User: Which surface of the target, a DUF4158 domain-containing protein from Cyanophyceae, does this antibody Fv cover?

Target: MVKPPQSTEELVENWTLVPQELERVLRKVGAGQIGFAILLKYFQMMARFPDSNTEIPETVIIYIASQLKSDPSLYSQYNCYCRRY

Starting design: VH: DVQLQESGPSLVKPSQTLSLTCSVTGDSIIIDDWSWIRKFPGNRLEYMGYVDLRGSTNYNPSLKSRISITRDTSKNQYYLDLNSVTTEDTATYYCANDDGEYWGQGTLVTVSA VL: DIVLTQSPATLSVTPGNSVSLSCRASQSVSTLLHWYQQKSHESPRLLIKAASTRVSGIPSRFSGSGSGTDFTLSINSVETEDFGMYFCQQLLSDSRTFGGGTKLEIK

Modelled complex:
Amino acid sequence: MVKPPQSTEELVENWTLVPQELERVLRKVGAGQIGFAILLKYFQMMARFPDSNTEIPETVIIYIASQLKSDPSLYSQYNCYCRRY
Amino acid sequence: DVQLQESGPSLVKPSQTLSLTCSVTGDSIIIDDWSWIRKFPGNRLEYMGYVDLRGSTNYNPSLKSRISITRDTSKNQYYLDLNSVTTEDTATYYCANDDGEYWGQGTLVTVSA
Amino acid sequence: DIVLTQSPATLSVTPGNSVSLSCRASQSVSTLLHWYQQKSHESPRLLIKAASTRVSGIPSRFSGSGSGTDFTLSINSVETEDFGMYFCQQLLSDSRTFGGGTKLEIK
């Protein structure tokens, strides 16, 4: 589980999509936008991918969704579950 | 600038595995999703599947028993393996990023005895 | 599976005139639909993503509209470089089906 951000500054520092990242993310469609964005930023922080959607704090999901002008509940629809092989 | 190039055999015999390579330059493949698409004689396009930035795959259900898409991030390449081919698999094969903005030039693969 | 039916199959037009190309889905795909152009001996070129968003670098004479099952690609004042095949693609299901295409040709 990634540690929840302890401050607004930590949230912004680690989870803000810079212009090039936002451009890549907006090329995706549907739940793919929020899912791709979270995986991209998570990898930048952790040098690995999350094991499940529940590893991502809700505050992070909401922050990413706000940058995309998207519904944060779409993240639950993203195929991030590690049950696929 | 991002460029994609397909490579592999142009002739494959029935029942064999069709194996293709997509070489990507100008960007790292780890930060995007990468797909294969094919065009049959008669101008019909078929989406085959993609590999995502995690290395996880999603395939067209019509192909899922025969297809494998893999990647090698150290070579900046990703691959198509299509098993048990028949003459119906004769097509031009394209690699592309999954958004559809960058495409290779395509490579014609003929399946013939 | 989701079937995309493009009409007409062939559209003959004099350069300078405007045209509309239709793509109809067998079930709703929301706005998850792309439009591609493919000229002879070239790879597909993405024109419109998500039903209506023109891709950077695509001329403003191209526009897309629609949602659900009925989609339209409009080309205002067709230029000679616009002749070729046009395909729609749905992105809702894993098959990501393409339509059969519309050939735009000189009248």
């Amino acid at each position: 589980m990634v540690k929840p951000p302890q401050s607004t500054e930590e949230l912004v520092e680690n989870w803000t999509l810079v212009p090039q990242e936002l451009e890549r993310v907006l090329r995706k469609v549907g739940a793919g936008q929020i899912g791709f964005a979270i995986l991209l930023k998570y990898f930048q922080m952790m040098a690995r991918f999350p094991d499940s959607n529940t590893e991502i704090p809700e505050t992070v999901i909401i922050y990413i969704a706000s940058q995309l002008k998207s519904d944060p509940s779409l993240y639950s629809q993203y195929n991030c579950y590690c049950r696929r092989y | 600038d991002v460029q994609l190039q397909e490579s592999g055999p142009s002739l494959v015999k029935p029942s064999q595995t069709l194996s293709l390579t997509c070489s990507v330059t100008g960007d790292s493949i780890i930060i995007d999703d990468w797909s294969w698409i094919r065009k049959f004689p008669g101008n019909r396009l078929e989406y085959m599947g993609y590999v995502d930035l995690r290395g996880s795959t999603n395939y067209n259900p019509s192909l899922k028993s025969r297809i494998s898409i893999t990647r090698d991030t150290s070579k900046n390449q990703y691959y198509l393996d299509l098993n048990s081919v028949t003459t119906e698999d004769t097509a031009t094969y394209y690699c592309a990023n999954d958004d559809g903005e960058y495409w290779g030039q395509g490579t014609l693969v003929t399946v013939s005895a | 599976d989701i079937v995309l039916t493009q009409s007409p199959a062939t559209l003959s037009v004099t350069p300078g005139n405007s045209v509309s190309l239709s793509c109809r889905a067998s079930q709703s795909v929301s706005t998850l639909l792309h439009w591609y152009q493919q000229k002879s001996h070239e790879s597909p070129r993405l024109l419109i993503k998500a039903a209506s968003t023109r891709v950077s670098g695509i001329p403003s004479r191209f526009s897309g509209s629609g949602s659900g099952t009925d989609f339209t690609l409009s080309i205002n004042s067709v230029e000679t470089e616009d002749f070729g095949m046009y395909f729609c693609q749905q992105l809702l299901s894993d098959s990501r089906t393409f339509g059969g295409g519309t050939k735009l040709e000189i009248k």

Expert: It covers a basic stretch, target R24, R27 and K28, and a hydrophobic patch formed by helical F36, L39 and F43 with loop residue F49. Numbering is sequential along each chain, not by an antibody scheme. None of these binders has been made or tested; structures and binding effects alike are predictions.

User: The starting design is the reference for the first trial. Heavy-chain Y102, in CDR-H3, grazes target R27. Tighter or looser binding after Y102V?

Expert: Neither, really, in the prediction. Valine makes no lasting target contact, while heavy-chain S56 gains a hydrogen bond to the backbone of target Y81. The tyrosine probably contributes little. The reference stays.

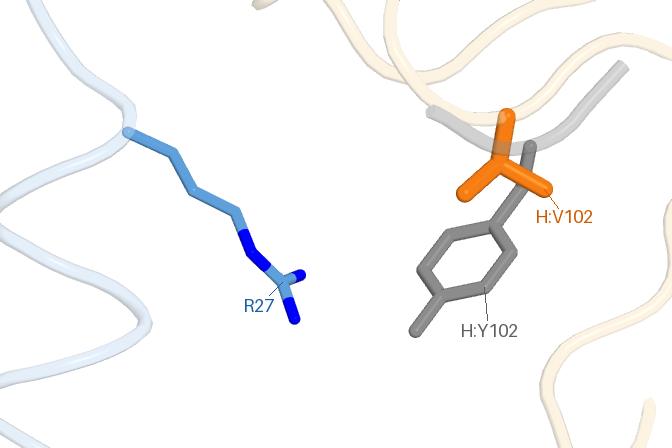
Heavy-chain Y102V near target R27, with the old side chain gray, the new one orange and target residues blue. These views use one predicted model apiece and draw its polar contacts as dashes; the text counts only contacts that most of the models share.

User: Heavy-chain L53, in CDR-H2, rests against target F36, L39 and F49. Would L53Y likely compromise the hold on the target?

Expert: Yes, the predicted hold weakens, and the binder has no dependable placement. A large ring with a polar tip may fit poorly among these hydrophobic side chains. Leucine stays.

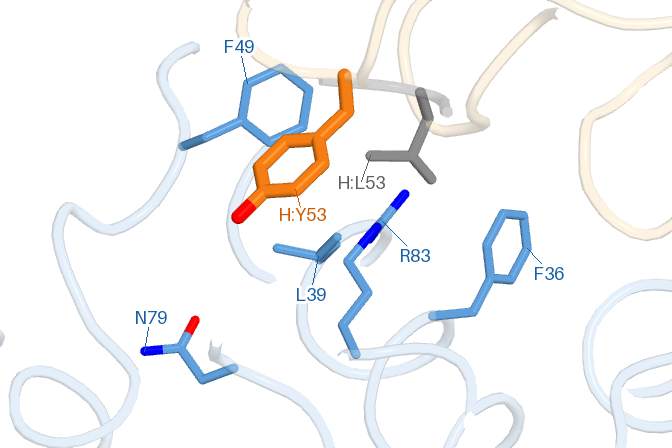
Heavy-chain L53Y with target F36, L39 and F49.

User: Heavy-chain R54, in CDR-H2, lies against target L39 and F49 and hydrogen-bonds to the C80 backbone. Heavy-chain E101, in CDR-H3, forms a salt bridge with target R27. Is R54M with E101R likely to be harmful?

Expert: Yes, likely harmful, and the pose becomes uncertain. Methionine cannot supply arginine's hydrogen bond, and R101 would put a positive charge near target R27. Either could be responsible; neither is kept.

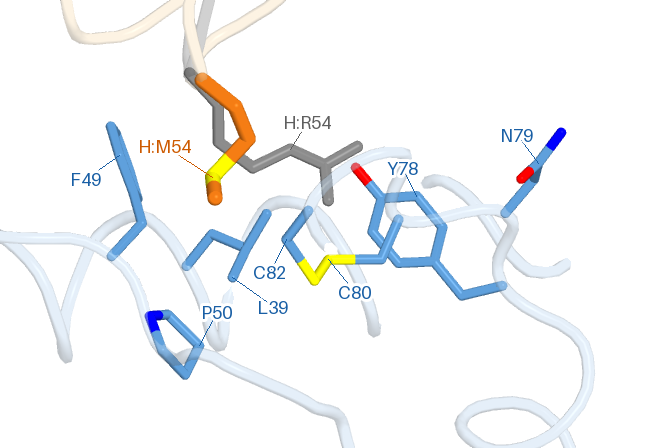
Heavy-chain R54M with target L39, F49 and C80.

User: Heavy-chain D27, in CDR-H1, pairs with target R24, and heavy-chain L53 sits in the hydrophobic patch. Does D27A with L53M reduce binding?

Expert: No, predicted binding holds. Alanine loses the salt bridge, while flexible methionine keeps leucine's partners. Heavy-chain I30 and I31 gain contacts, including target F49 and F43 respectively, but heavy-chain D33 and D99 let go of target K28. Gains and losses may cancel. The reference is unchanged.

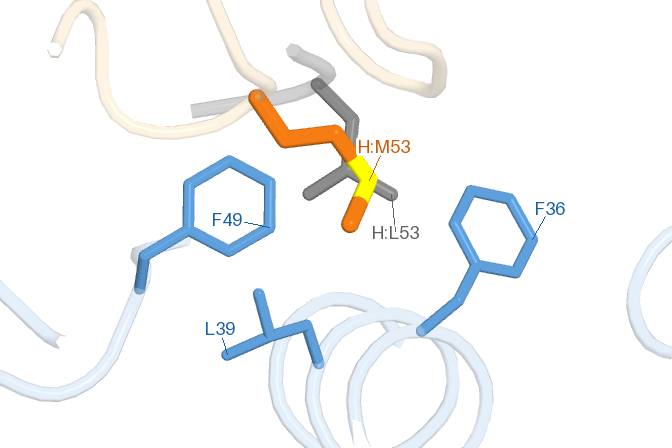
Heavy-chain L53M with target F36, L39 and F49.

User: Heavy-chain R54 touches target L39, F49 and the C80 backbone. Does the R54I variant still hold on as well?

Expert: No, it is predicted to hold less well, with no reliable pose. This isolates the position: hydrophobic character alone seems insufficient, and arginine's reach or polar tip may matter. Arginine stays.

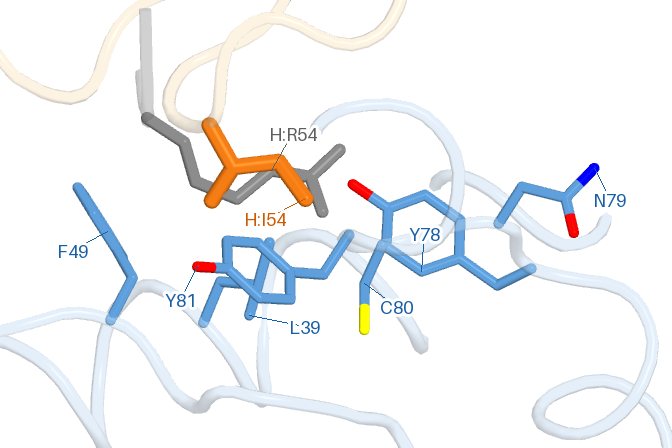
Heavy-chain R54I with target L39, F49 and C80.

User: Light-chain L32, in CDR-L1, just brushes target V29. Before I put L32V on the order sheet, does it hurt binding?

Expert: Yes, predicted binding suffers and the placement is unclear, so it is dropped. Valine may be too short to reach, though such a faint contact hardly explains the loss.

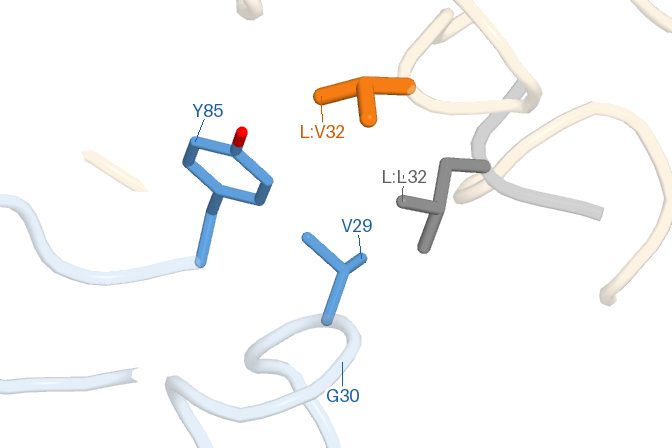
Light-chain L32V near target V29.

User: In CDR-H1, heavy-chain I31 leans on target R24 and heavy-chain D32 forms a salt bridge with target K28. Tighter or looser after I31Y with D32R?

Expert: Looser, by prediction, with no settled pose. Reversing a charge beside target K28 is a plausible cause, but the tyrosine's effect cannot be separated from it. The pair is set aside.

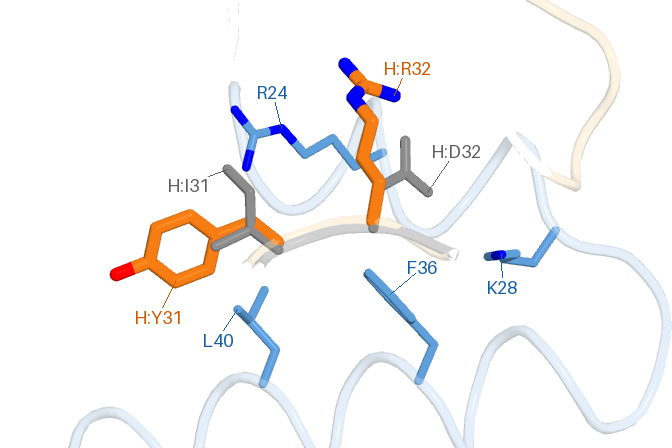
Heavy-chain I31Y and D32R with target R24, K28, F36 and L40.

User: Heavy-chain L53 meets target F36, L39 and F49, while nearby heavy-chain T57 has no regular target contact. Would L53Y with T57K likely compromise the hold?

Expert: Yes, it likely would, and the pose is unreliable. L53Y is unfavorable alone, so it may suffice to explain this; lysine offers no evident rescue. Neither carries forward.

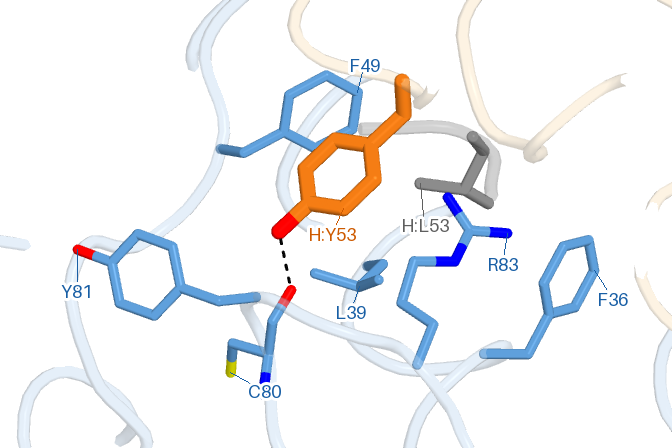
Heavy-chain L53Y with target F36, L39, F49 and R83.

User: Heavy-chain D99, in CDR-H3, lies against target R27 and K28, pairing with the latter's charge. Heavy-chain R54 contacts target L39, F49 and C80. Is R54D with D99E likely to be harmful?

Expert: Yes, likely harmful, leaving no trustworthy pose. A short acid seems a poor partner for the hydrophobic patch. D99E keeps its charge but adds length, and its share is unknown. The reference stands.

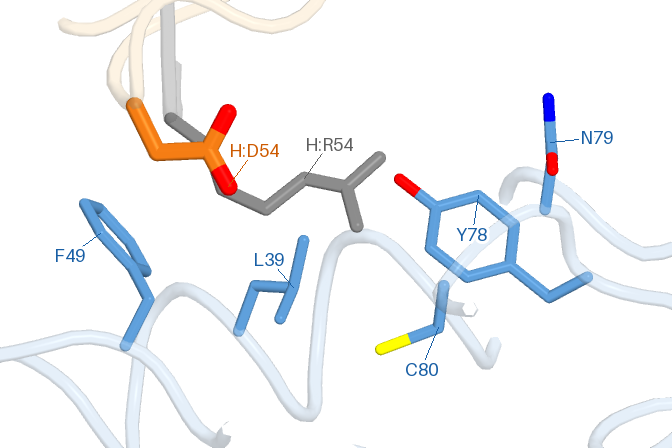
Heavy-chain R54D, laid onto the earlier design's pose, with target L39, F49 and C80.

User: Heavy-chain Y102 lightly touches target R27. Does Y102W reduce binding?

Expert: No, modelled binding holds. Tryptophan skims target R24 instead. With both smaller and larger replacements tolerated, this position looks peripheral. Tyrosine stays.

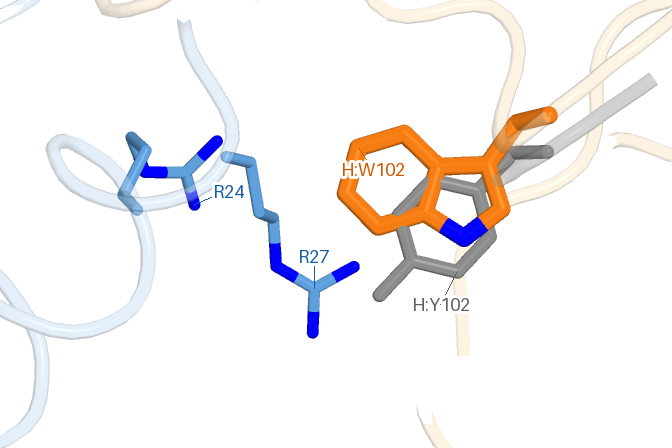
Heavy-chain Y102W with target R24 and R27.

User: Heavy-chain N97, at the base of CDR-H3, has no persistent target contact. Does the N97Y variant hold on as well?

Expert: Yes, and even better, according to the prediction. Tyrosine only grazes target R24 and R27, but the pose shifts. Heavy-chain D32 now presses against target R24 and F36, and light-chain A50 against target V29. Heavy-chain D33 loses its salt bridge to target K28, and D99 its close packing there. The benefit probably comes from this reseating more than from the ring's own contacts. This is the new reference.

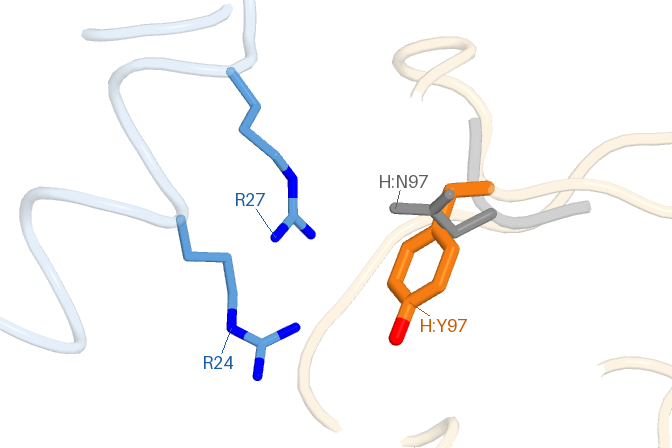
Heavy-chain N97Y with target R24 and R27.

User: Heavy-chain I31 rests on target R24, and heavy-chain L53 on target F36, L39 and F49. Before I order I31Y with L53I, does the pair hurt binding?

Expert: No, it is predicted to help. Tyrosine lightly touches target R24, F36 and L40, while isoleucine keeps leucine's partners and adds L40. Fuller coverage of the hydrophobic patch may be the reason, though neither mutation can claim the credit alone. It also makes D32R the likelier culprit earlier, albeit in a different background. Both join the reference.

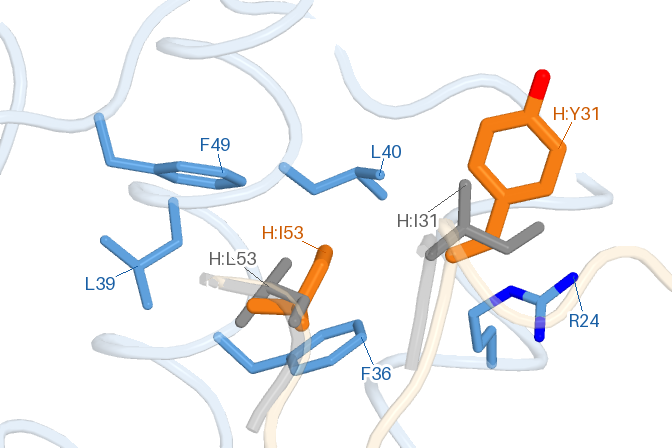
Heavy-chain L53I and I31Y with target R24, F36, L39, L40 and F49.

User: Heavy-chain N58, in CDR-H2, makes glancing contact with target Y81. Tighter or looser after N58I?

Expert: Neither, as modelled. Isoleucine settles against target R84, apparently trading one minor contact for another. Asparagine is retained.

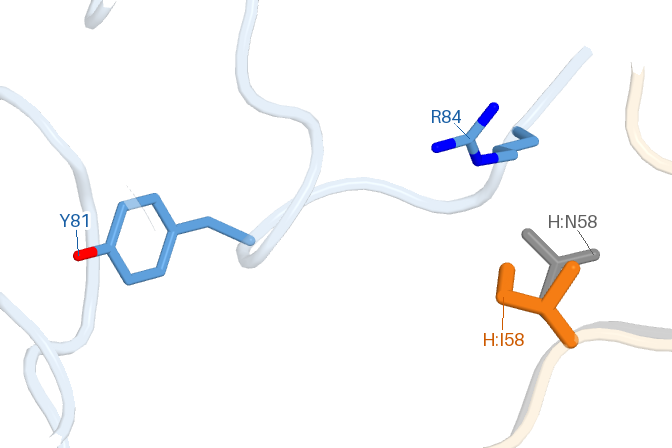
Heavy-chain N58I with target Y81 and R84.

User: Heavy-chain D98, in CDR-H3, has no consistent contact with the target. Would D98E likely compromise the hold?

Expert: Yes, the predicted hold is far weaker, and no convincing pose emerges. Target contacts don't explain this. The shorter aspartate may support the loop's shape in a way glutamate cannot. It stays.

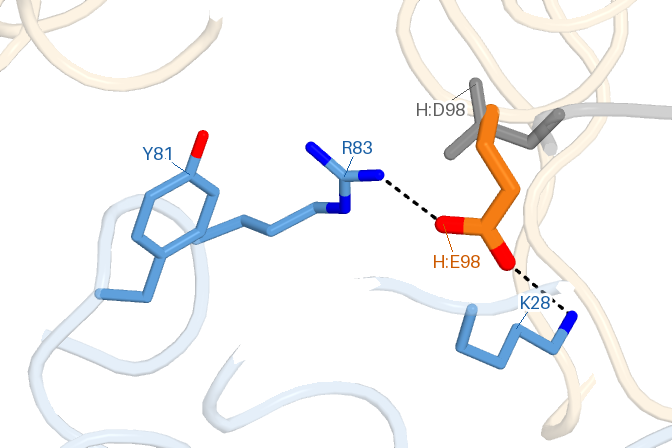
Heavy-chain D98E with target K28, Y81 and R83.

User: Heavy-chain Y102 skims target R27, and light-chain R96, in CDR-L3, makes no lasting target contact. Is Y102Q with R96M likely to be harmful?

Expert: Yes, likely very harmful, with the pose left undefined. Earlier tolerance at heavy-chain 102 casts suspicion on R96M, though it isn't isolated. That arginine might brace the loops where the chains meet; target contacts offer no explanation. Both are dropped.

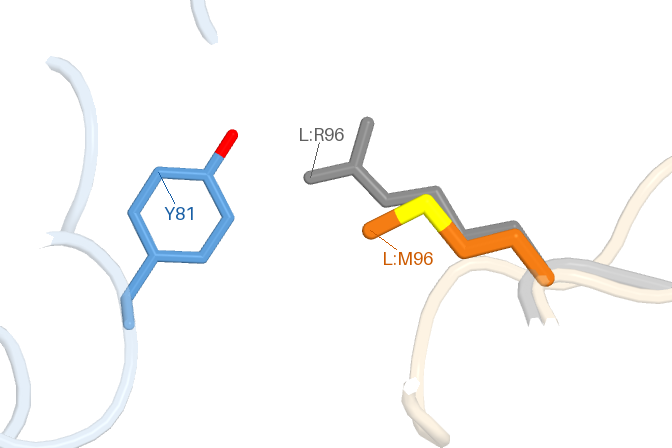
Light-chain R96M, laid onto the earlier design's pose, near target Y81.

User: Light-chain K49, a framework residue, hydrogen-bonds to the backbone of target L26 and rests against V29. Heavy-chain N58 brushes target Y81. Does K49D with N58V reduce binding?

Expert: Yes, predicted binding falls sharply, and the placement is unreliable. Since heavy-chain 58 tolerates the similar isoleucine, K49D is the likelier cause. Aspartate lacks lysine's reach and cannot donate its hydrogen bond, so an acid need not help even beside a basic stretch. The reference stays.

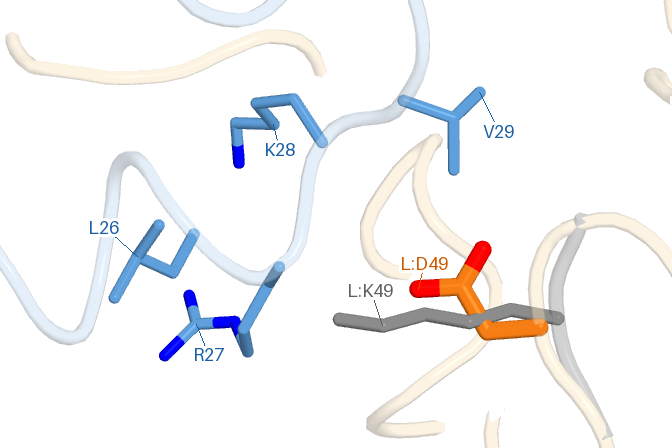
Light-chain K49D, laid onto the earlier design's pose, with target L26, R27, K28 and V29.

User: In the current reference, heavy-chain I30, in CDR-H1, has no steady partner, and heavy-chain E101 lies against target R27 without its original salt bridge. Does I30R with E101F hold on as well?

Expert: Yes, and the predicted hold is better. R30 reaches target F43, and F101 lies against target R27. Heavy-chain Y31 also gains target F43, heavy-chain D99 regains packing with K28, and light-chain L32 closes on V29. Each new contact puts an arginine beside an aromatic ring, often a favorable pairing, though their contributions are not separated. Both enter the reference.

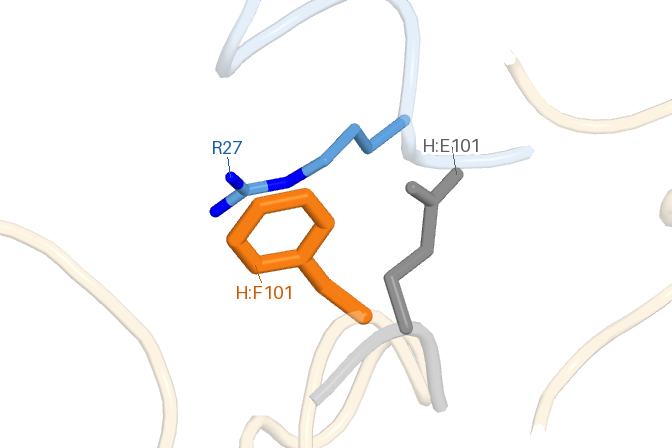
Heavy-chain E101F with target R27.

User: Which design comes out best overall?

Expert: That last reference, carrying heavy-chain I30R, I31Y, L53I, N97Y and E101F. It is predicted to bind far better than the start, with a confidently modelled interface.

Final design: VH: DVQLQESGPSLVKPSQTLSLTCSVTGDSIRYDDWSWIRKFPGNRLEYMGYVDIRGSTNYNPSLKSRISITRDTSKNQYYLDLNSVTTEDTATYYCAYDDGFYWGQGTLVTVSA VL: DIVLTQSPATLSVTPGNSVSLSCRASQSVSTLLHWYQQKSHESPRLLIKAASTRVSGIPSRFSGSGSGTDFTLSINSVETEDFGMYFCQQLLSDSRTFGGGTKLEIK

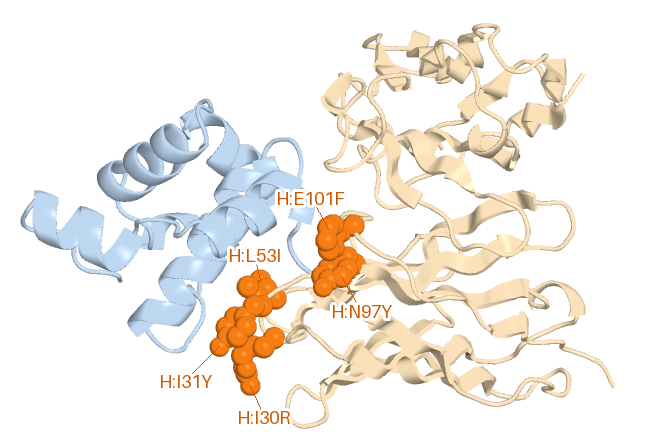
The whole final complex, with the target pale blue, the binder pale orange and side chains that differ from the start as orange spheres.

User: What does this target want from a binder?

Expert: Along the basic stretch, the predictions favor acids together with aromatic rings. Heavy-chain D32 pairs with target R24, R27 and K28, and D99 with R27 and K28. Heavy-chain D27 also pairs with R24, though it may be dispensable. Heavy-chain Y97 and F101 lie against target R27.

At the hydrophobic patch, they favor an aliphatic side chain at heavy-chain 53, against target F36, L39, L40 and F49, with arginine beside it at 54. Heavy-chain R30 and Y31 extend coverage to target F43. On the light chain, they favor keeping K49 for the target L26 backbone, and L32 and A50 against target V29.

They disfavor tyrosine at heavy-chain 53, replacing heavy-chain R54, lengthening heavy-chain D98 and shortening light-chain L32. On evidence from paired mutations only, also avoid positive charges at heavy-chain 32 and 101, an acid at light-chain 49 and loss of light-chain R96. Heavy-chain 58 and 102 look more forgiving, but little target contact does not by itself make a residue safe to change.